# Tuning a minibinder against a Photobacterium orphan protein

The target is an orphan protein from Photobacterium, possibly a single domain of it.

Target sequence: MINQFHINIELQHIYLEVHAERFHYLRNFFESYYCYQHNLVTKKGKMDWEGIFQHAQRSKSARDISNRKQLVREMTLPLPVLTGMLKVLVRDDEASIDNIQCLLDTHLSYVVITREEHLMLKKAGLLERMPATYYQEKSTNFHLASSRFTAVDITF

Starting binder sequence: MSVDRFDELMAKGGDPRELLAQAVEQQGARIKKTIELIDDFGAFMAKYGDQLDPDEKKEIIEKFKRAVEVAILAIEKNIKTVERIKKKAEAA

Here is the predicted structure of the unmutated complex.
Amino acid sequence: MINQFHINIELQHIYLEVHAERFHYLRNFFESYYCYQHNLVTKKGKMDWEGIFQHAQRSKSARDISNRKQLVREMTLPLPVLTGMLKVLVRDDEASIDNIQCLLDTHLSYVVITREEHLMLKKAGLLERMPATYYQEKSTNFHLASSRFTAVDITF
Amino acid sequence: MSVDRFDELMAKGGDPRELLAQAVEQQGARIKKTIELIDDFGAFMAKYGDQLDPDEKKEIIEKFKRAVEVAILAIEKNIKTVERIKKKAEAA
């Protein structure tokens, strides 16, 4: 019940932010929503963002790294891409709570990669975008979130 | 409904009075969601408030206060947007 309250307030917060055309704080709301939705909560009922390191799938290079300074909790779809999807819902008058929740439940997830792998994404221009093949209906990468990682040889 | 979305729908042959009515209806739905947030908070605190330790209770109250502040800003912005759409609809 307390988790469900937090899930609901985060959804309402996101709803209000996107309708106010405020997109700067969405990262924190996404992290909180994800944690409560996946029961990543501390004993005191707060979101357990550190729990992502044990919860999320790790890349092969990240599996044996214990020094968290060498690891990155990376959104599977980049924040600007997910934010852009929310902007489209607002533009098309489809930004209901249910549609926002469906979007988050479908597309919001995290993986753990190394800091070196994060740099590979940055150098490839894939830190904030998907590869072009993600958007091409005839590509085998069409709407495959993994295409961002395979484009720079990050394996899981 | 944004002003840009209103312009787009007008270019596709939309009726300005129907589009304005839609924008006003969406404004009402936003206000209704704000009232629902307040009601949901009240119900949660009535049911669980005494079970929360003081730090949890304080944090939840602060989240709620921020959500209401954002709601007020969203309503204010939406009022201005609907006024702009109304002027465009009257000019058409």

All structures and binding effects described here are computed predictions rather than measurements.

## Helix 3 near target A20 and E21

The first design carries the binder mutation K77Y and ranks level with the parent sequence, meaning the best design so far. Lysine forms a salt bridge with target E21 and a hydrogen bond to the backbone of target A20. Tyrosine still touches both residues but replaces those bonds with a hydrogen bond to E21, apparently an even trade. K77 stays.

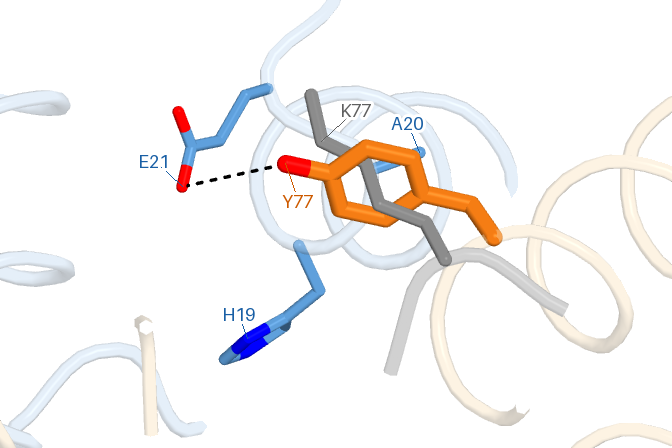
K77Y beside target H19, A20 and E21, with the old side chain in gray, the new one in orange and target residues in blue. Throughout, dashed lines are the polar contacts of just the one model drawn; some don't hold up in repeat predictions, and the text doesn't count them.

L73F, one helical turn away, is predicted to be harmless but no help. Leucine rests against target R22, and the larger ring also reaches target A20. The extra contact brings no evident benefit, so the mutation is set aside.

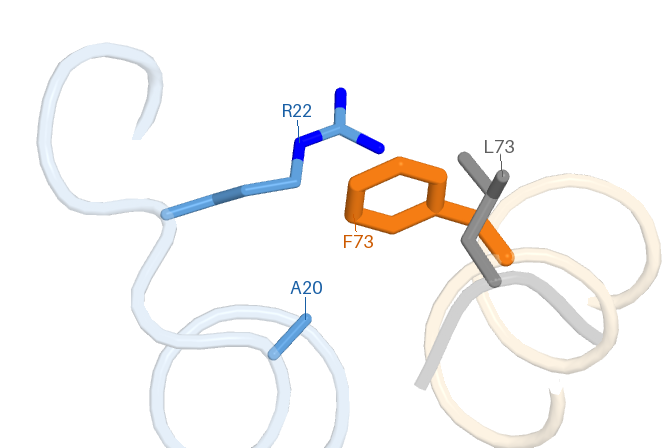
L73F with target A20 and R22.

## Helix 2 away from the target

M45L is strongly favored by the calculation and enters the parent sequence. Neither side chain makes steady contact with the target, yet other helix 2 residues gain contacts: binder T34, L37 and F41 now meet target L16, Y15 and I9, respectively. Hydrogen bonds to target H19 and H6 disappear, as does a contact with target M1. Leucine, less flexible than methionine, may act indirectly by settling the helix against the target.

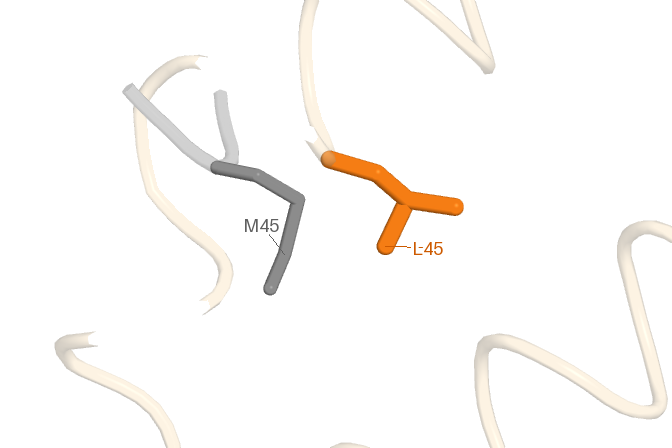
M45L, with no target residue near enough to be drawn.

## Around target Y15, L16 and A20

On the parent sequence containing L45, L73F ranks lower. This time the ring touches only target R22, as leucine does, while binder A74 loses target H19 and binder E59 loses its salt bridge to target K46. The same mutation can fare differently as the rest of the binder changes.

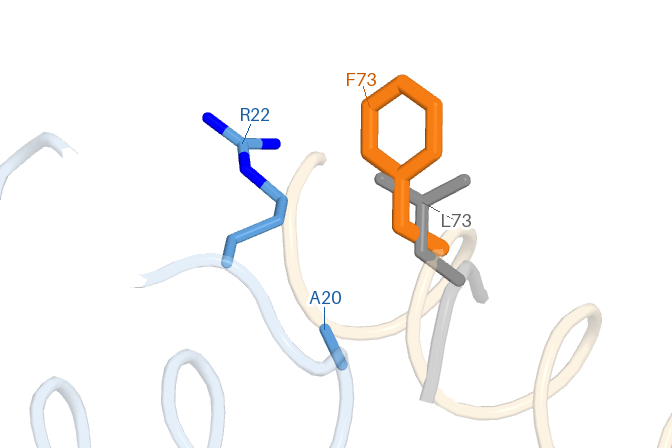
L73F alongside target A20 and R22.

The calculation disfavors A74S. Alanine on helix 3 fits against target H19 and A20, whereas serine keeps only A20, and the salt bridge to target K46 again lapses. A hydroxyl is costly to bury without a partner, which may explain the preference for alanine.

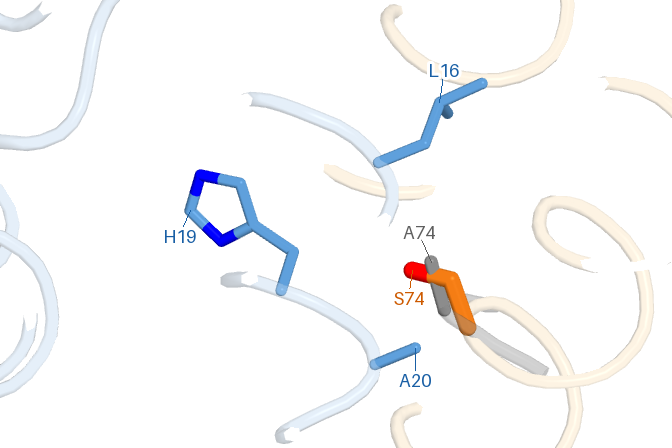
A74S near target L16, H19 and A20.

With K33W on helix 2, the design is expected to be a weaker binder. Both side chains lie against target Y15, so the bulky ring finds no new partner. Elsewhere, binder T34 loses target L16 and binder I60 gains target I9, shifts that do not clearly explain the drop.

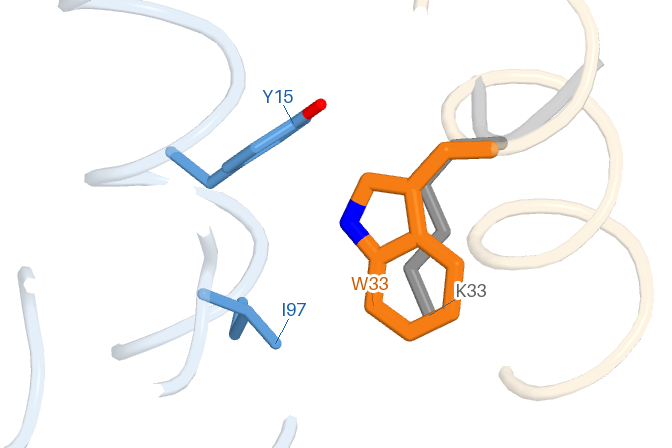
K33W with target Y15 and I97.

T34W/A74T ranks far lower. In the parent sequence, binder T34 touches target L16 and binder A74 touches target H19 and A20. The mutant cannot be placed reliably on the target, so its contacts are unknown. Crowding is plausible because both side chains grow, but neither mutation can be blamed alone.

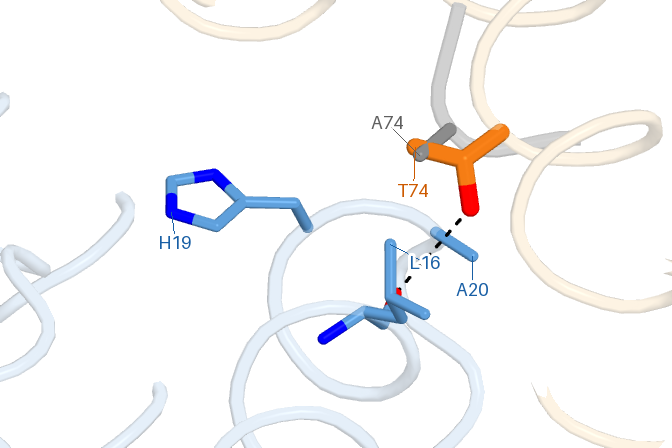
A74T, from T34W/A74T, near target L16, H19 and A20.

## The N-terminal loop and the charged contacts

S2W leaves the ranking about where it was. Serine, in the binder's N-terminal loop, only grazes target R91 and D93, and tryptophan makes no lasting contact. A large hydrophobic group probably offers little without a surface to settle on, and S2 is retained.

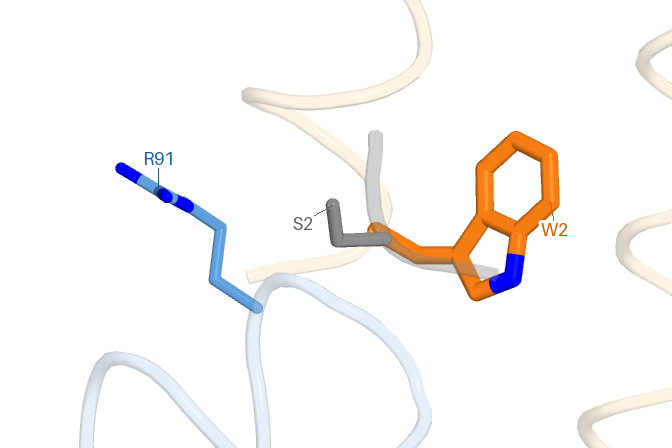
S2W near target R91.

The calculation is indifferent to K63R on helix 3. Arginine preserves the salt bridge to target E10 and the backbone hydrogen bond with target H13, and adds packing and hydrogen bonding to H13. Either positive side chain seems adequate, and lysine stays.

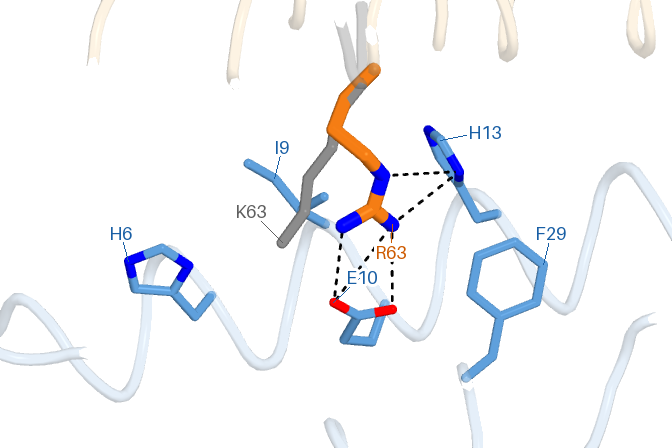
K63R among target H6, I9, E10, H13 and F29.

I60E/L73R is predicted to be very harmful. Isoleucine at binder position 60 lies against target F5, while glutamate merely brushes target H6. Arginine at position 73 adds contact with target A20 but puts its positive charge close to target R22. Lost hydrophobic packing and charge repulsion could both contribute.

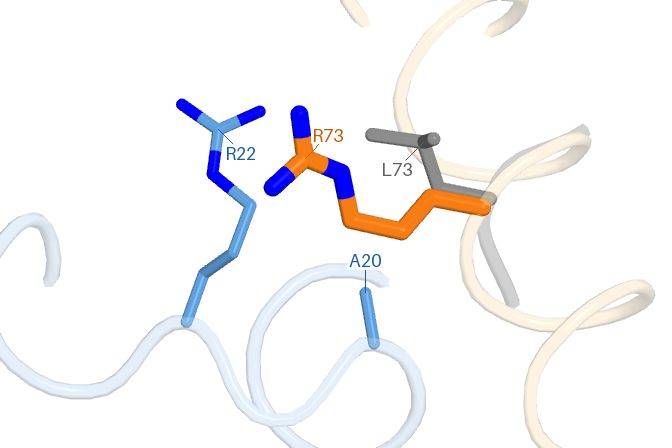
L73R, from I60E/L73R, beside target A20 and R22.

Q26R/K33R, on helix 2, ranks about the same as the parent sequence. Binder R26 adds a salt bridge to the existing contact with target D93, and R33 leans on target Y15 as lysine does. Losing the salt bridge to target K46 and a contact with target L16 may offset any gain. M45L remains the only mutation carried forward.

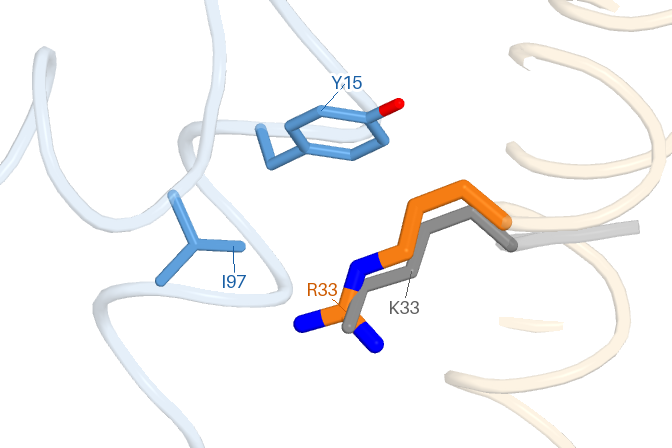
K33R, from Q26R/K33R, with target Y15 and I97.

## The center, around target H13 and E17

L37I/R66Y ranks higher and becomes the parent sequence. Isoleucine keeps leucine's contacts with target Q12, Y15 and L16 but loses I97. At binder position 66, arginine has a salt bridge to target E17 yet sits near the like charge of target R22. Tyrosine instead hydrogen bonds to both, and its ring rests against target H13, E17 and F29. Relief of repulsion is a plausible reason, although neither mutation is tested alone.

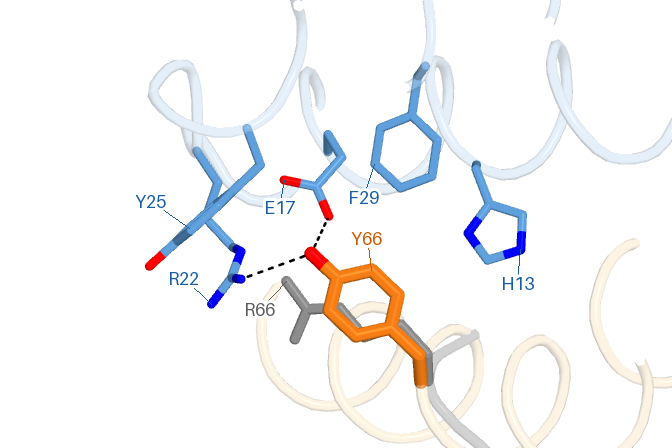
R66Y, from L37I/R66Y, among target H13, E17, R22, Y25 and F29.

V70Y is disfavored by the calculation. Tyrosine keeps valine's contacts with target L16 and E17 and adds a hydrogen bond to E17, but neighboring binder Y66 loses its bond to target R22. The larger side chain may disturb an arrangement that already fits.

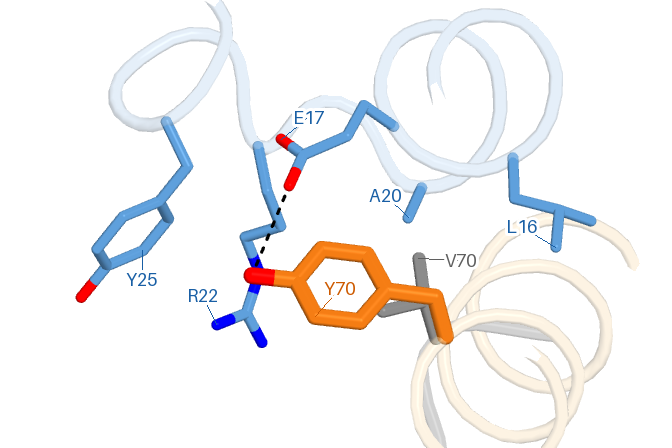
V70Y with target L16, E17, A20, R22 and Y25.

## Helix 2 near target F5

F44Q is predicted to be helpful and joins the parent sequence. Glutamine maintains phenylalanine's contact with target F5 while hydrogen bonding to target N8 and Q12. Nearby, binder D40 gains a hydrogen bond to target Q12, and binder Y48 reaches target F5. An amide seems well suited to this boundary between hydrophobic and polar surface.

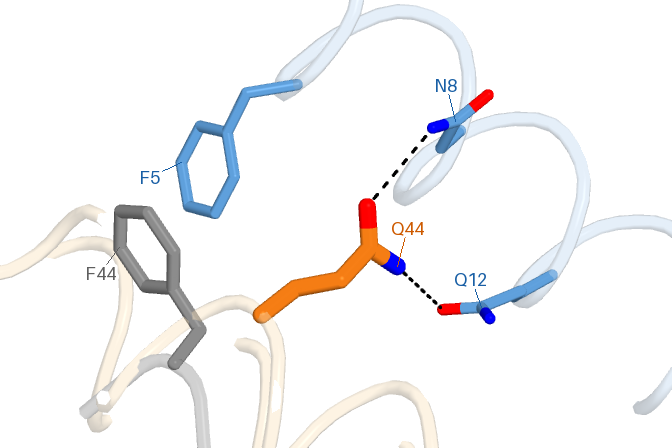
F44Q beside target F5, N8 and Q12.

## The middle and ends of helix 3

The A67L/V70W design is expected to be a much weaker binder. Leucine presses against target H13 and L16, which alanine only skims, and tryptophan extends beyond valine's contacts to target A20 and R22. However, binder F41 and Y66 both lose target H13, and Y66 loses its hydrogen bond to target R22. The added bulk may displace more useful interactions.

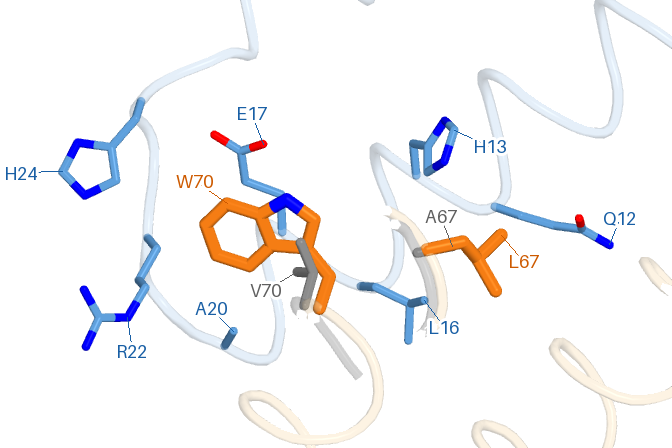
A67L/V70W amid target residues including H13, L16, E17, A20 and R22.

The calculation favors E56V/K77V, and both mutations are carried forward. Binder position 56 exchanges a hydrogen bond to target H6 for packing against target K46. At position 77, valine touches target A20 as well as E21, where lysine in this parent sequence touches only E21. Binder Y48, D53 and I60 also gain target I2, K44 and H6, respectively. Compact nonpolar groups may suit these sites, though their separate effects are unknown.

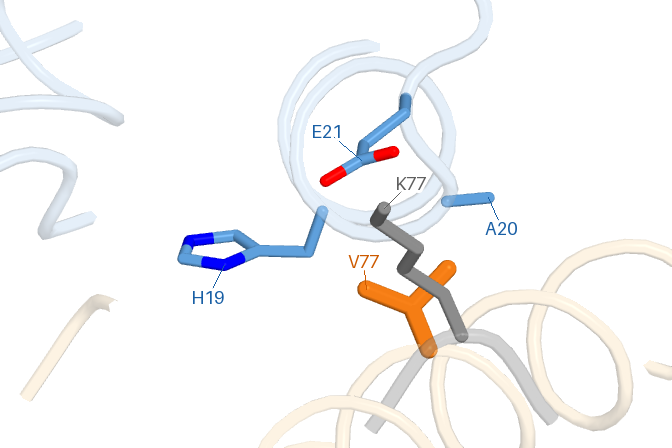
K77V, from E56V/K77V, near target H19, A20 and E21.

## The middle of helix 2

I37V/G42A is predicted to be harmless, with no advantage, and is not adopted. Valine retains isoleucine's contacts with target Q12, Y15 and L16 and gives up I97, suggesting that this last contact is dispensable. Neither glycine nor alanine at binder position 42 steadily touches the target.

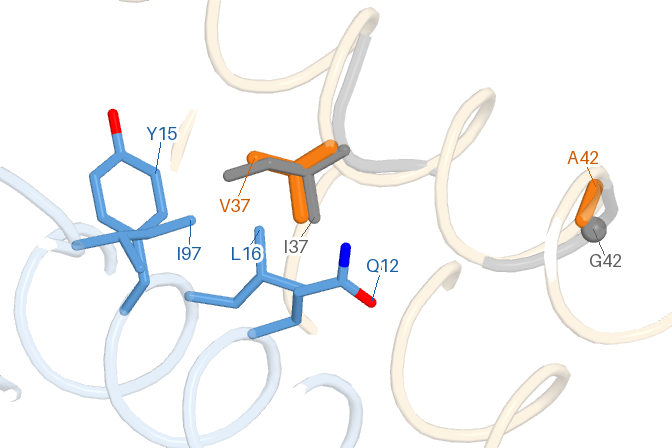
I37V/G42A with target Q12, Y15, L16 and I97.

## The whole interface

The best design overall carries L37I/F44Q/M45L/E56V/R66Y/K77V. It ranks far higher than the starting sequence, and its interface is predicted with confidence.

Final binder sequence: MSVDRFDELMAKGGDPRELLAQAVEQQGARIKKTIEIIDDFGAQLAKYGDQLDPDVKKEIIEKFKYAVEVAILAIEVNIKTVERIKKKAEAA

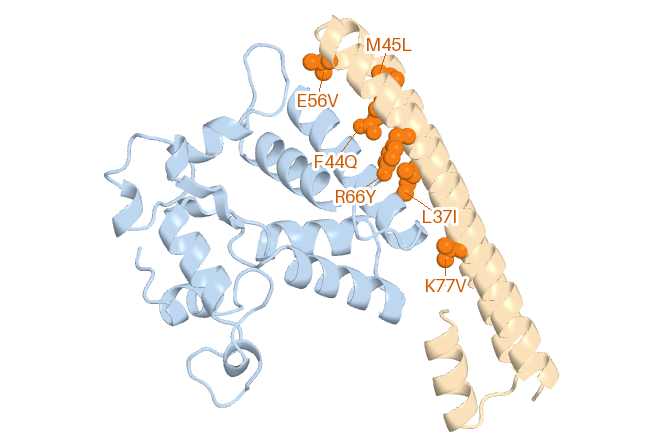
The final complex, with the target in pale blue, the binder in pale orange and side chains that differ from the start as orange spheres.

The predictions favor a binder that lays nonpolar side chains from helices 2 and 3 along the target's first helix. Binder I37 covers target Y15 and L16, F41 meets target I9 and H13, and Y48, L52 and I60 gather around target F5. Leucine is strongly preferred to methionine at binder position 45, despite making no steady target contact, and valines at 56 and 77 are favored as a pair.

Around that core, the predictions favor polar groups with matching partners: glutamine at binder position 44 for target N8, and lysine or arginine at 63 for target E10. Tyrosine at 66, favored together with I37, links target E17 and R22 without bringing a charge of its own.

Facing target L16 through R22, the preferred binder residues remain V70, L73 and A74. The predictions argue against aromatic bulk at 70 or 73, serine at 74 and tryptophan at 33, and strongly against T34W/A74T, I60E/L73R and A67L/V70W. Across these designs, they favor side chains that fit alongside their neighbors over those that simply touch more of the target.